# Antibody Fv mutations against a phenylacetic acid degradation protein

The target is a phenylacetic acid degradation protein from Actinomycetota.

Target sequence: MEREGPFWDFVAGRAEPPPAARTLGWKLEDVDPSAGTIRIAFEARPEFLNPMGNVQGGFLAAMLDDTLGPALVATLEPDQFAPTIELKVNFLRPARTGTLVGTGRVVHRGGTIAFLEGDLRDAEGTVVATATATARIVRAG

Starting Fv, with heavy (H:) and light (L:) chains each numbered sequentially: VH: QVQLQQPGAELVKPGASVKLSCKASGYTFTIYGMNWVKQRPGQGLEWIGNIFPRRRTTHYNEKFKNKATLTVDTSSSTAYMQLSSLTSDDSAVYYCANFTSRGAYWGQGTLVTVSA VL: DIVMTQAAPSVPVTPGESVSISCRSSKSLKDIIGDDNLYWFLQRPGQSPQLLIYRASKRASGVPDRFSGSGSGTAFTLRISRVEAEDVGVYYCLQLLQFPYTFGAGTKLELK

This is the structural model for those sequences.
């Protein structure tokens, strides 16, 4: 099983984080490519708050996208990438500043289409949002 | 195919500075760190430091922190290392190198000779 | 700093023999994803270093299959089966787990 490509270089510190990952405070906590699972820590910053003082849903959606996408990318060959076609998020509870943890998994993967799901939890383990996604697997080049 | 191009030699005087270049091609320059390595004649390899081009984040071996300054020009995909206050101990081959999950790529090295 | 130790400064060898070169680290080189961040290089006289093995066991493109890497954690071995004259040079290990990146002192392979 090869661990090659920009994603693996990013998590190993050989490459700089993508700008979105840096903005979200993205940090890998666990990955199992054979199971298609991942856990990511994020930093919900004060700049993410809506007028009510809760993390705006768009940022929670970005965190879930940056959980589910990498779960799939970790299962791919170095010359493959997987743009998201659809991301559906249910916002269940308010989220505040601080650490949020995303867990994601590949539910099913065909040759060109993958189905993903996951959730986002606060520091106390409470699920604040859930997501499903569809991604297309494309070979570069 | 990753290529790192360095000039072959530089002759410089003690006390001066020199700026070494490393022109990169064959990969996305802004993503990966550019590493610099010193090798004195008959000696081993010493990592000097690296620079990540997008944010210009640098990491230095403490031994070289006051000797080397790493910069980049992202428009030309070129990394630079300036060596200051040169002495005979700075006479060496200096390599630039790219280390990735798929491999490692080295320039041919620049021989810096510090002579009175 | 992670100290990389290559205990043998040189290894004499007769062409056709097999040889092993050892490298130890003062700290495990395994990252969170389970990969060993250990690289092997050959430097032939007058040349820049050439990658042989990356991530402890992966052979670089164009490197003959008589070169193999093994080991994990803190202890690593480069094996060269049926050594050829062009294999003469200095072999270095390098850790890429954490800054500062550090090399071993090198092991010179010499023909007898």
């Amino acid at each position: 099983m090869e661990r090659e490509g920009p994603f693996w270089d990013f998590v190993a510190g050989r490459a700089e984080p993508p700008p979105a990952a840096r903005t979200l405070g993205w940090k890998l906590e666990d990955v199992d490519p054979s199971a298609g699972t991942i856990r990511i820590a994020f930093e919900a910053r004060p700049e993410f708050l809506n007028p009510m003082g809760n993390v705006q849903g768009g940022f929670l959606a970005a965190m879930l996208d940056d959980t589910l996408g990498p779960a799939l990318v970790a299962t791919l060959e170095p010359d493959q990438f997987a743009p998201t076609i659809e991301l559906k998020v249910n916002f269940l509870r308010p989220a505040r500043t601080g650490t949020l943890v995303g867990t994601g998994r590949v539910v099913h993967r065909g040759g060109t289409i993958a189905f993903l799901e996951g959730d986002l939890r606060d520091a106390e383990g409470t699920v604040v949002a859930t997501a499903t996604a569809t991604a297309r697997i494309v070979r570069a080049g | 195919q990753v290529q790192l191009q360095q000039p072959g030699a530089e002759l410089v005087k003690p006390g001066a500075s020199v700026k070494l270049s490393c022109k990169a091609s064959g990969y996305t320059f802004t993503i990966y760190g550019m590493n610099w390595v010193k090798q004195r004649p008959g000696q081993g390899l010493e990592w000097i430091g690296n620079i990540f081009p997008r944010r210009r984040t640098t990491h230095y071996n403490e031994k070289f922190k006051n000797k080397a300054t790493l910069t980049v020009d992202t428009s030309s995909s070129t990394a630079y290392m300036q060596l200051s206050s040169l002495t005979s101990d700075d006479s060496a081959v200096y390599y630039c190198a790219n280390f990735t999950s798929r491999g490692a790529y080295w320039g041919q090295g620049t021989l810096v000779t510090v002579s009175a | 700093d992670i100290v990389m130790t290559q205990a043998a400064p040189s290894v004499p060898v007769t062409p056709g023999e097999s040889v092993s070169i050892s490298c130890r680290s003062s700290k495990s080189l395994k990252d969170i994803i389970g990969d060993d961040n250990l690289y092997w290089f050959l430097q032939r006289p007058g040349q820049s270093p050439q990658l042989l093995i990356y991530r402890a066991s992966k052979r670089a493109s164009g490197v003959p299959d008589r070169f193999s890497g093994s080991g994990s954690g803190t202890a690593f071995t480069l094996r060269i089966s049926r050594v050829e004259a062009e294999d003469v040079g200095v072999y270095y290990c390098l850790q890429l787990l954490q800054f500062p990146y550090t090399f071993g002192a090198g092991t010179k392979l010499e023909l007898k």

All structures and mutation effects described here come from computation, and none has been measured in an experiment.

## 1. L:Asn37→Arg

L:Asn37→Arg, in CDR-L1, is computed to be strongly unfavorable. In the parent sequence the asparagine hydrogen-bonds to target Arg14, whereas the mutant cannot be placed reliably on the target. A longer, positive side chain probably crowds and repels that arginine. L:Asn37 stays.

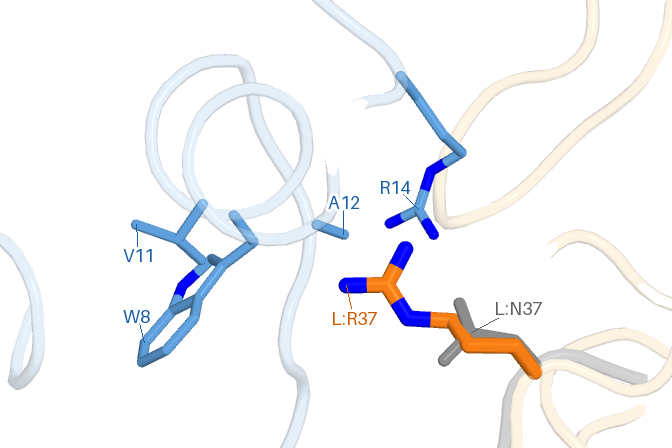
L:Asn37→Arg overlaid on the parent pose near target Trp8 and Arg14, with the old side chain in gray, the new one in orange and target residues in blue. Only one of the repeated predictions is pictured each time, with dashes for its possible hydrogen bonds; some don't hold up in repeat predictions, and the text doesn't count them.

## 2. H:Phe52→Pro

The computed effect of H:Phe52→Pro, in CDR-H2, is highly unfavorable. The phenylalanine lies against target Arg14, Ala15 and Glu16, and no dependable binding mode emerges with proline. Proline offers much less surface and restricts the backbone, so lost packing or a distorted loop could be responsible. The mutation is dropped.

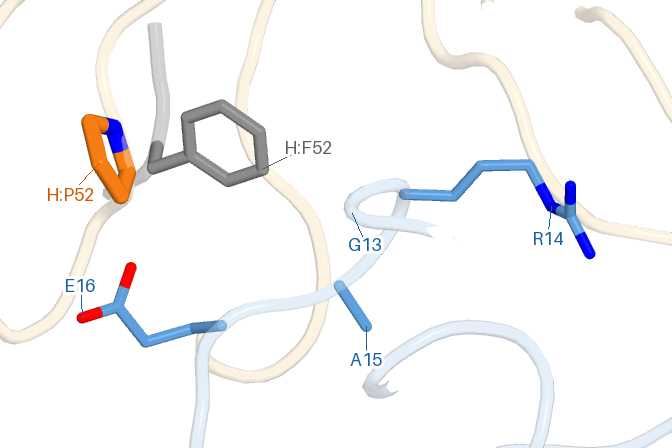
H:Phe52→Pro beside target Gly13, Arg14, Ala15 and Glu16.

## 3. H:Ile31→Lys

In CDR-H1, H:Ile31→Lys is computed to be very unfavorable. The isoleucine makes a backbone-to-backbone hydrogen bond with target Glu16, while the mutant's position on the target is uncertain. Lysine could in principle make the same bond, so this contact does not explain the result. The parent sequence is unchanged.

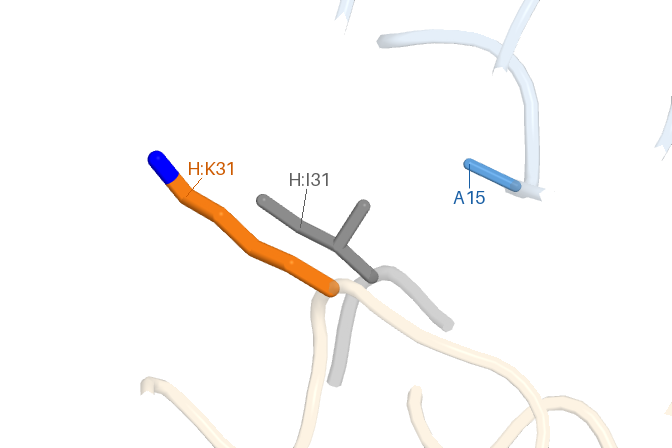
H:Ile31→Lys superimposed on the parent pose, next to target Ala15.

## 4. H:Arg55→Tyr

H:Arg55→Tyr, in CDR-H2, is computed to be favorable. The arginine rests against target Glu16 and Arg22, which puts its positive charge close to that of Arg22. Tyrosine keeps this packing and adds a hydrogen bond to the backbone of target Pro17, although the backbone bond between H:Ile31 and target Glu16 is lost. Relief of charge repulsion is a likely source of the gain. This mutant becomes the parent sequence.

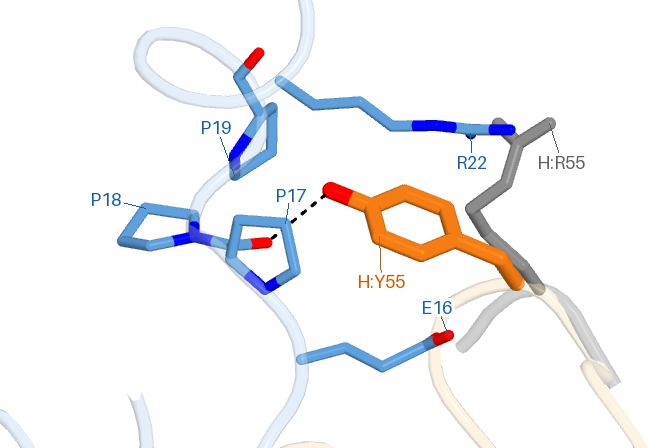
H:Arg55→Tyr with target Glu16, Pro17, Pro19 and Arg22.

## 5. H:Tyr32→Val and H:Phe52→Tyr

Together, H:Tyr32→Val in CDR-H1 and H:Phe52→Tyr in CDR-H2 are computed to be strongly unfavorable. H:Tyr32 hydrogen-bonds to target Asp9 and packs against Asp9 and Ala15, while H:Phe52 covers target Arg14 through Glu16. The mutant yields no trustworthy complex.

Valine lacks the reach and the hydroxyl of tyrosine, and a new hydroxyl at H:52 may fit poorly against the target loop. The two effects cannot be separated, and neither mutation is kept.

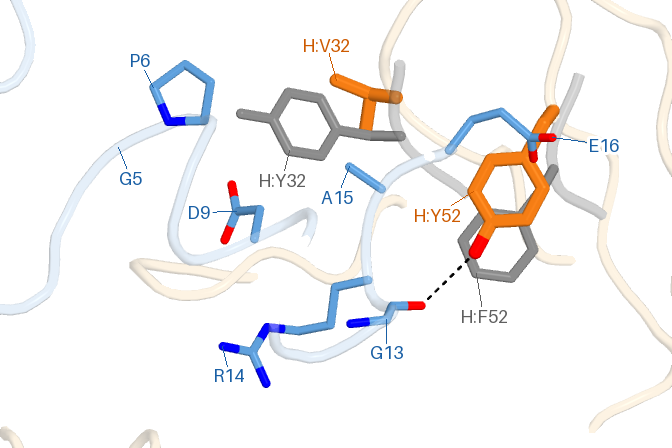
H:Tyr32→Val and H:Phe52→Tyr near target Asp9, Arg14, Ala15 and Glu16.

## 6. L:Ile33→Val

A favorable effect is computed for L:Ile33→Val, in CDR-L1. In the parent sequence the isoleucine contacts target Arg3, Trp8 and Val31. Valine retains the packing against target Arg3 and gains a hydrogen bond to it through its own backbone. Being shorter but still branched and hydrophobic, it may let the loop settle more comfortably against the target. L:Val33 is carried forward alongside H:Tyr55.

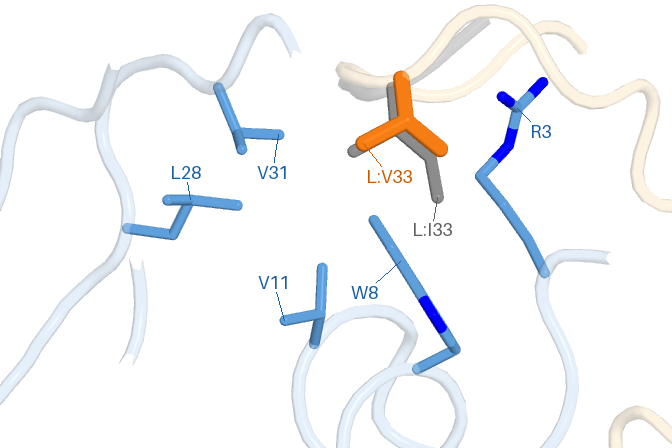
L:Ile33→Val among target Arg3, Trp8, Leu28 and Val31.

## 7. H:Ser101→Gly

The CDR-H3 mutation H:Ser101→Gly is computed to be unfavorable by a wide margin. Serine hydrogen-bonds to the backbone of target Gly5 and engages target Asp9 through both its side chain and its backbone. With glycine, the modelled complex is too uncertain to interpret. Removing the side chain probably sacrifices contacts and makes the loop more flexible. H:Ser101 is retained.

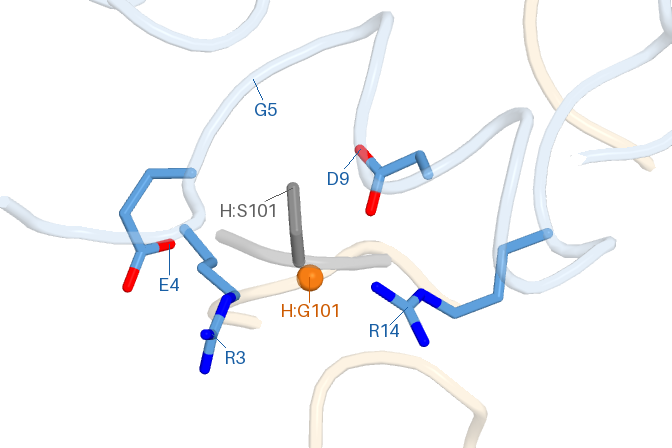
H:Ser101→Gly near target Glu4, Gly5 and Asp9.

## 8. H:Thr100→Asp

For H:Thr100→Asp, also in CDR-H3, the computed effect is strongly unfavorable. Threonine and aspartate both only graze target Asp9 and Arg14, so direct contacts do not account for the difference. One possibility is that a carboxylate near target Asp9 is repelled without pairing well with Arg14. The parent sequence stands.

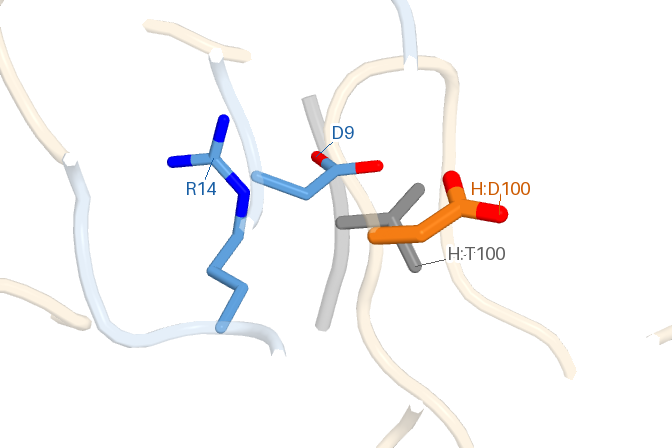
H:Thr100→Asp with target Asp9 and Arg14.

## 9. H:Arg54→Asn and H:Tyr55→Ser

The CDR-H2 pair H:Arg54→Asn and H:Tyr55→Ser is computed to be favorable. H:Arg54 packs against target Pro19 and bonds through its backbone to target Glu16, whereas asparagine makes only marginal contact with either. At H:55, serine gives up the tyrosine's packing against target Glu16 and Arg22, keeps the backbone hydrogen bond to Glu16 seen in the current parent sequence, and adds a side-chain bond to it.

A small hydroxyl donor may suit the glutamate, and less positive charge in this loop may also help, but neither mutation can be credited alone. Both enter the parent sequence.

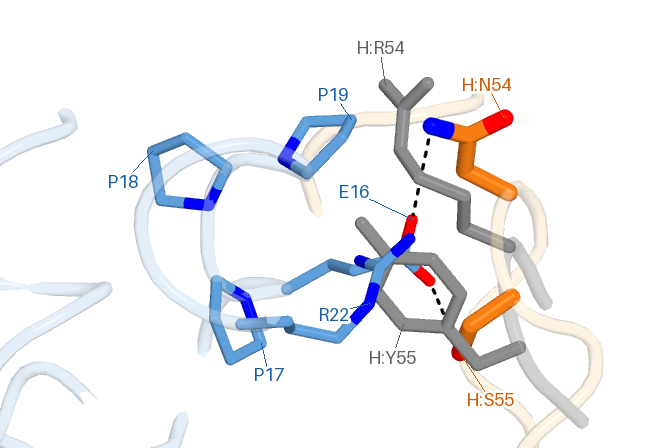
H:Arg54→Asn and H:Tyr55→Ser beside target Glu16, Pro19 and Arg22.

## 10. H:Asn54→Tyr and H:Ser101→Gly

Combining H:Asn54→Tyr in CDR-H2 with H:Ser101→Gly in CDR-H3 is computed to be highly unfavorable. Tyrosine goes beyond the asparagine's glancing contact, resting on target Pro19 and bonding through its backbone to target Glu16. Glycine keeps the backbone bond to target Asp9 but loses the serine's side-chain bonds to Gly5 and Asp9. Elsewhere, H:Arg102 leaves target Pro78, and L:Arg55 loses its bond to the backbone of target Glu2.

Glycine is the likelier cause, given its effect alone in mutant 7, though the tyrosine's contribution is unknown. Both are discarded.

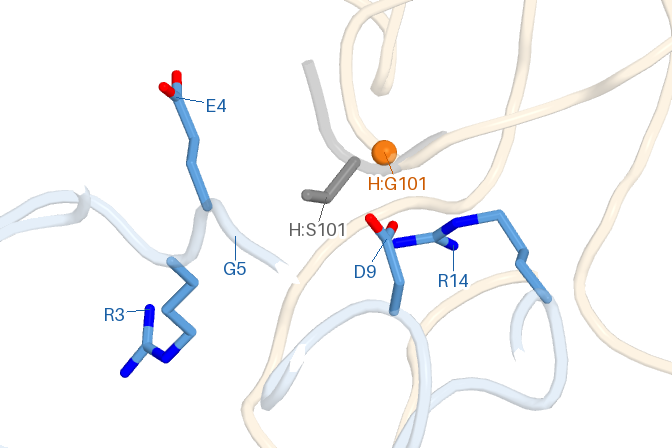
H:Ser101→Gly in the double mutant, with target Glu4, Gly5 and Asp9.

## 11. H:Gly33→Ala and H:Asn54→Arg

H:Gly33→Ala in CDR-H1, paired with the CDR-H2 reversion H:Asn54→Arg, is computed to be unfavorable. Alanine preserves the glycine's backbone-to-backbone hydrogen bond with target Arg14, and arginine packs against target Glu16 and Pro19, which asparagine hardly reaches. These contacts do not explain the decline. The added methyl group, the restored charge or both could be costly. Neither mutation is adopted.

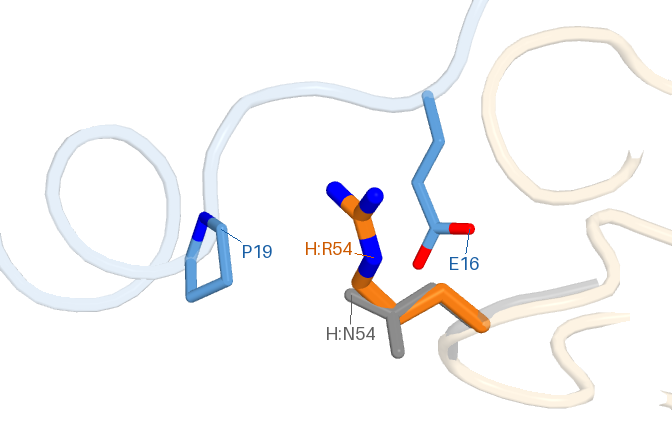
H:Asn54→Arg next to target Glu16 and Pro19.

## 12. H:Ser55→Tyr and H:Thr100→Pro

With H:Ser55→Tyr in CDR-H2 and H:Thr100→Pro in CDR-H3, the computed outcome is very unfavorable. In the parent sequence H:Ser55 hydrogen-bonds to target Glu16, and H:Thr100 brushes target Asp9 and Arg14. The mutant has no well-defined placement.

Tyrosine at H:55 is accommodated in mutant 4, so suspicion falls on proline, which could bend CDR-H3 right beside H:Ser101. Proline is not tested alone, however. The parent sequence is kept.

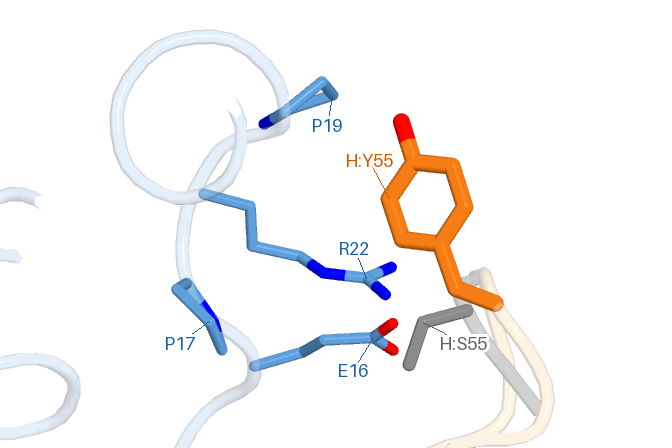
H:Ser55→Tyr near target Glu16, Pro17, Pro19 and Arg22.

## 13. H:Ser55→Arg

H:Ser55→Arg, which restores the starting residue in CDR-H2, is computed to be strongly unfavorable. The serine's hydrogen bonds to target Glu16 disappear, and the arginine lies against the like-charged target Arg22. H:Thr57 gains a bond to target Glu16, apparently without compensating. Together with mutant 4, this supports the inference that positive charge suits H:55 poorly. Serine stays.

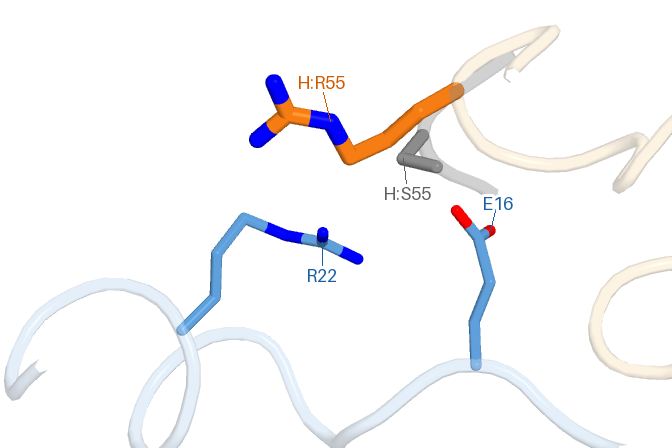
H:Ser55→Arg with target Glu16 and Arg22.

## 14. H:Ser101→Tyr

In CDR-H3, H:Ser101→Tyr is computed to be roughly neutral. Tyrosine keeps the backbone bond to target Asp9 and exchanges the serine's side-chain bonds for packing against target Arg3, Trp8 and Ala12.

Other contacts shift as well. L:Tyr39 and the backbone of H:Thr100 gain hydrogen bonds to target Arg14, and L:Ile32 reaches target Asp30. Meanwhile H:Ser55 loses its backbone bond to target Glu16, L:Tyr54 its bond to target Glu4, and H:Arg102 its contact with target Pro78. Gains and losses seem to cancel, suggesting that packing can substitute for the serine's hydrogen bonds, whereas glycine supplies neither. The parent sequence keeps serine.

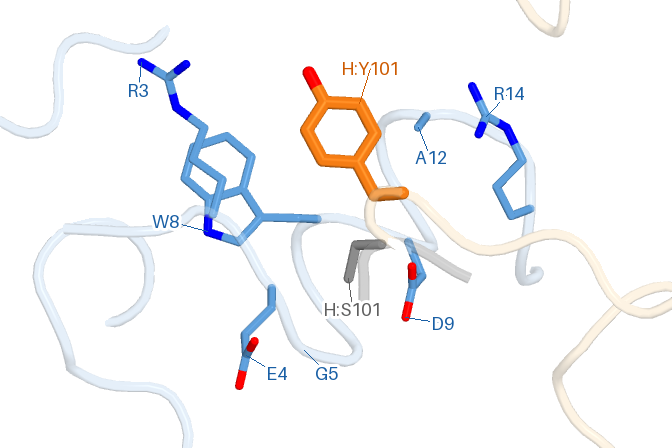
H:Ser101→Tyr among target Arg3, Trp8, Asp9 and Ala12.

## Final design

The best design is mutant 9, which differs from the start by H:Arg54→Asn, H:Arg55→Ser and L:Ile33→Val. It is computed to be far more favorable than the starting Fv, with moderate confidence in the predicted interface. In this model L:Val33 packs against target Arg3, Trp8 and Val31 without the backbone bond seen in mutant 6, so that bond is a doubtful explanation for the valine's benefit.

Final sequence: VH: QVQLQQPGAELVKPGASVKLSCKASGYTFTIYGMNWVKQRPGQGLEWIGNIFPNSRTTHYNEKFKNKATLTVDTSSSTAYMQLSSLTSDDSAVYYCANFTSRGAYWGQGTLVTVSA VL: DIVMTQAAPSVPVTPGESVSISCRSSKSLKDIVGDDNLYWFLQRPGQSPQLLIYRASKRASGVPDRFSGSGSGTAFTLRISRVEAEDVGVYYCLQLLQFPYTFGAGTKLELK

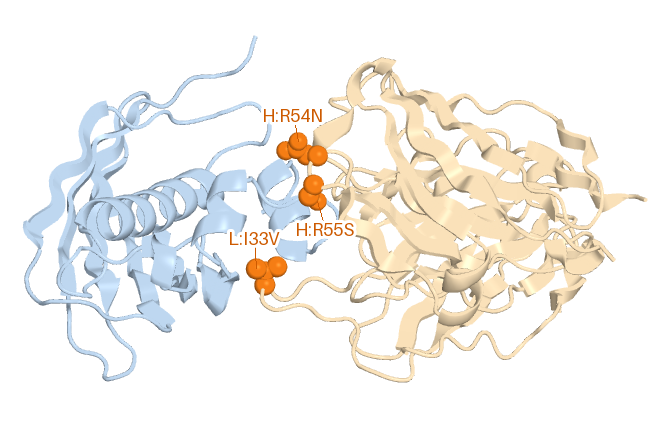
The final complex, with the target in pale blue, the binder in pale orange and side chains that differ from the start as orange spheres.

## What this target wants from a binder

The predictions favor a heavy chain that grips target Asp9 and the loop from Arg14 to Glu16. Aromatic H:Tyr32 and H:Phe52 provide packing, while H:Ile31 and H:Gly33 pair with the target backbone. H:55 does best uncharged, with serine bonding to target Glu16 and asparagine beside it at H:54. H:101 appears to need a side chain that engages the target, through either serine's hydrogen bonds or tyrosine's packing.

On the light chain, the models favor a compact hydrophobic residue at L:33 and neutral, polar L:Asn37 facing target Arg14. The final model also has salt bridges, untested by mutation, from H:Arg102 and L:Arg55 to target Glu4 and from L:Asp35 to target Arg3.

The predictions disfavor arginine near target arginines at H:55 and L:37, lysine at H:31, aspartate at H:100, proline at H:52 and glycine at H:101. Valine at H:32 and proline at H:100 are suspect too, though they appear only in double mutants.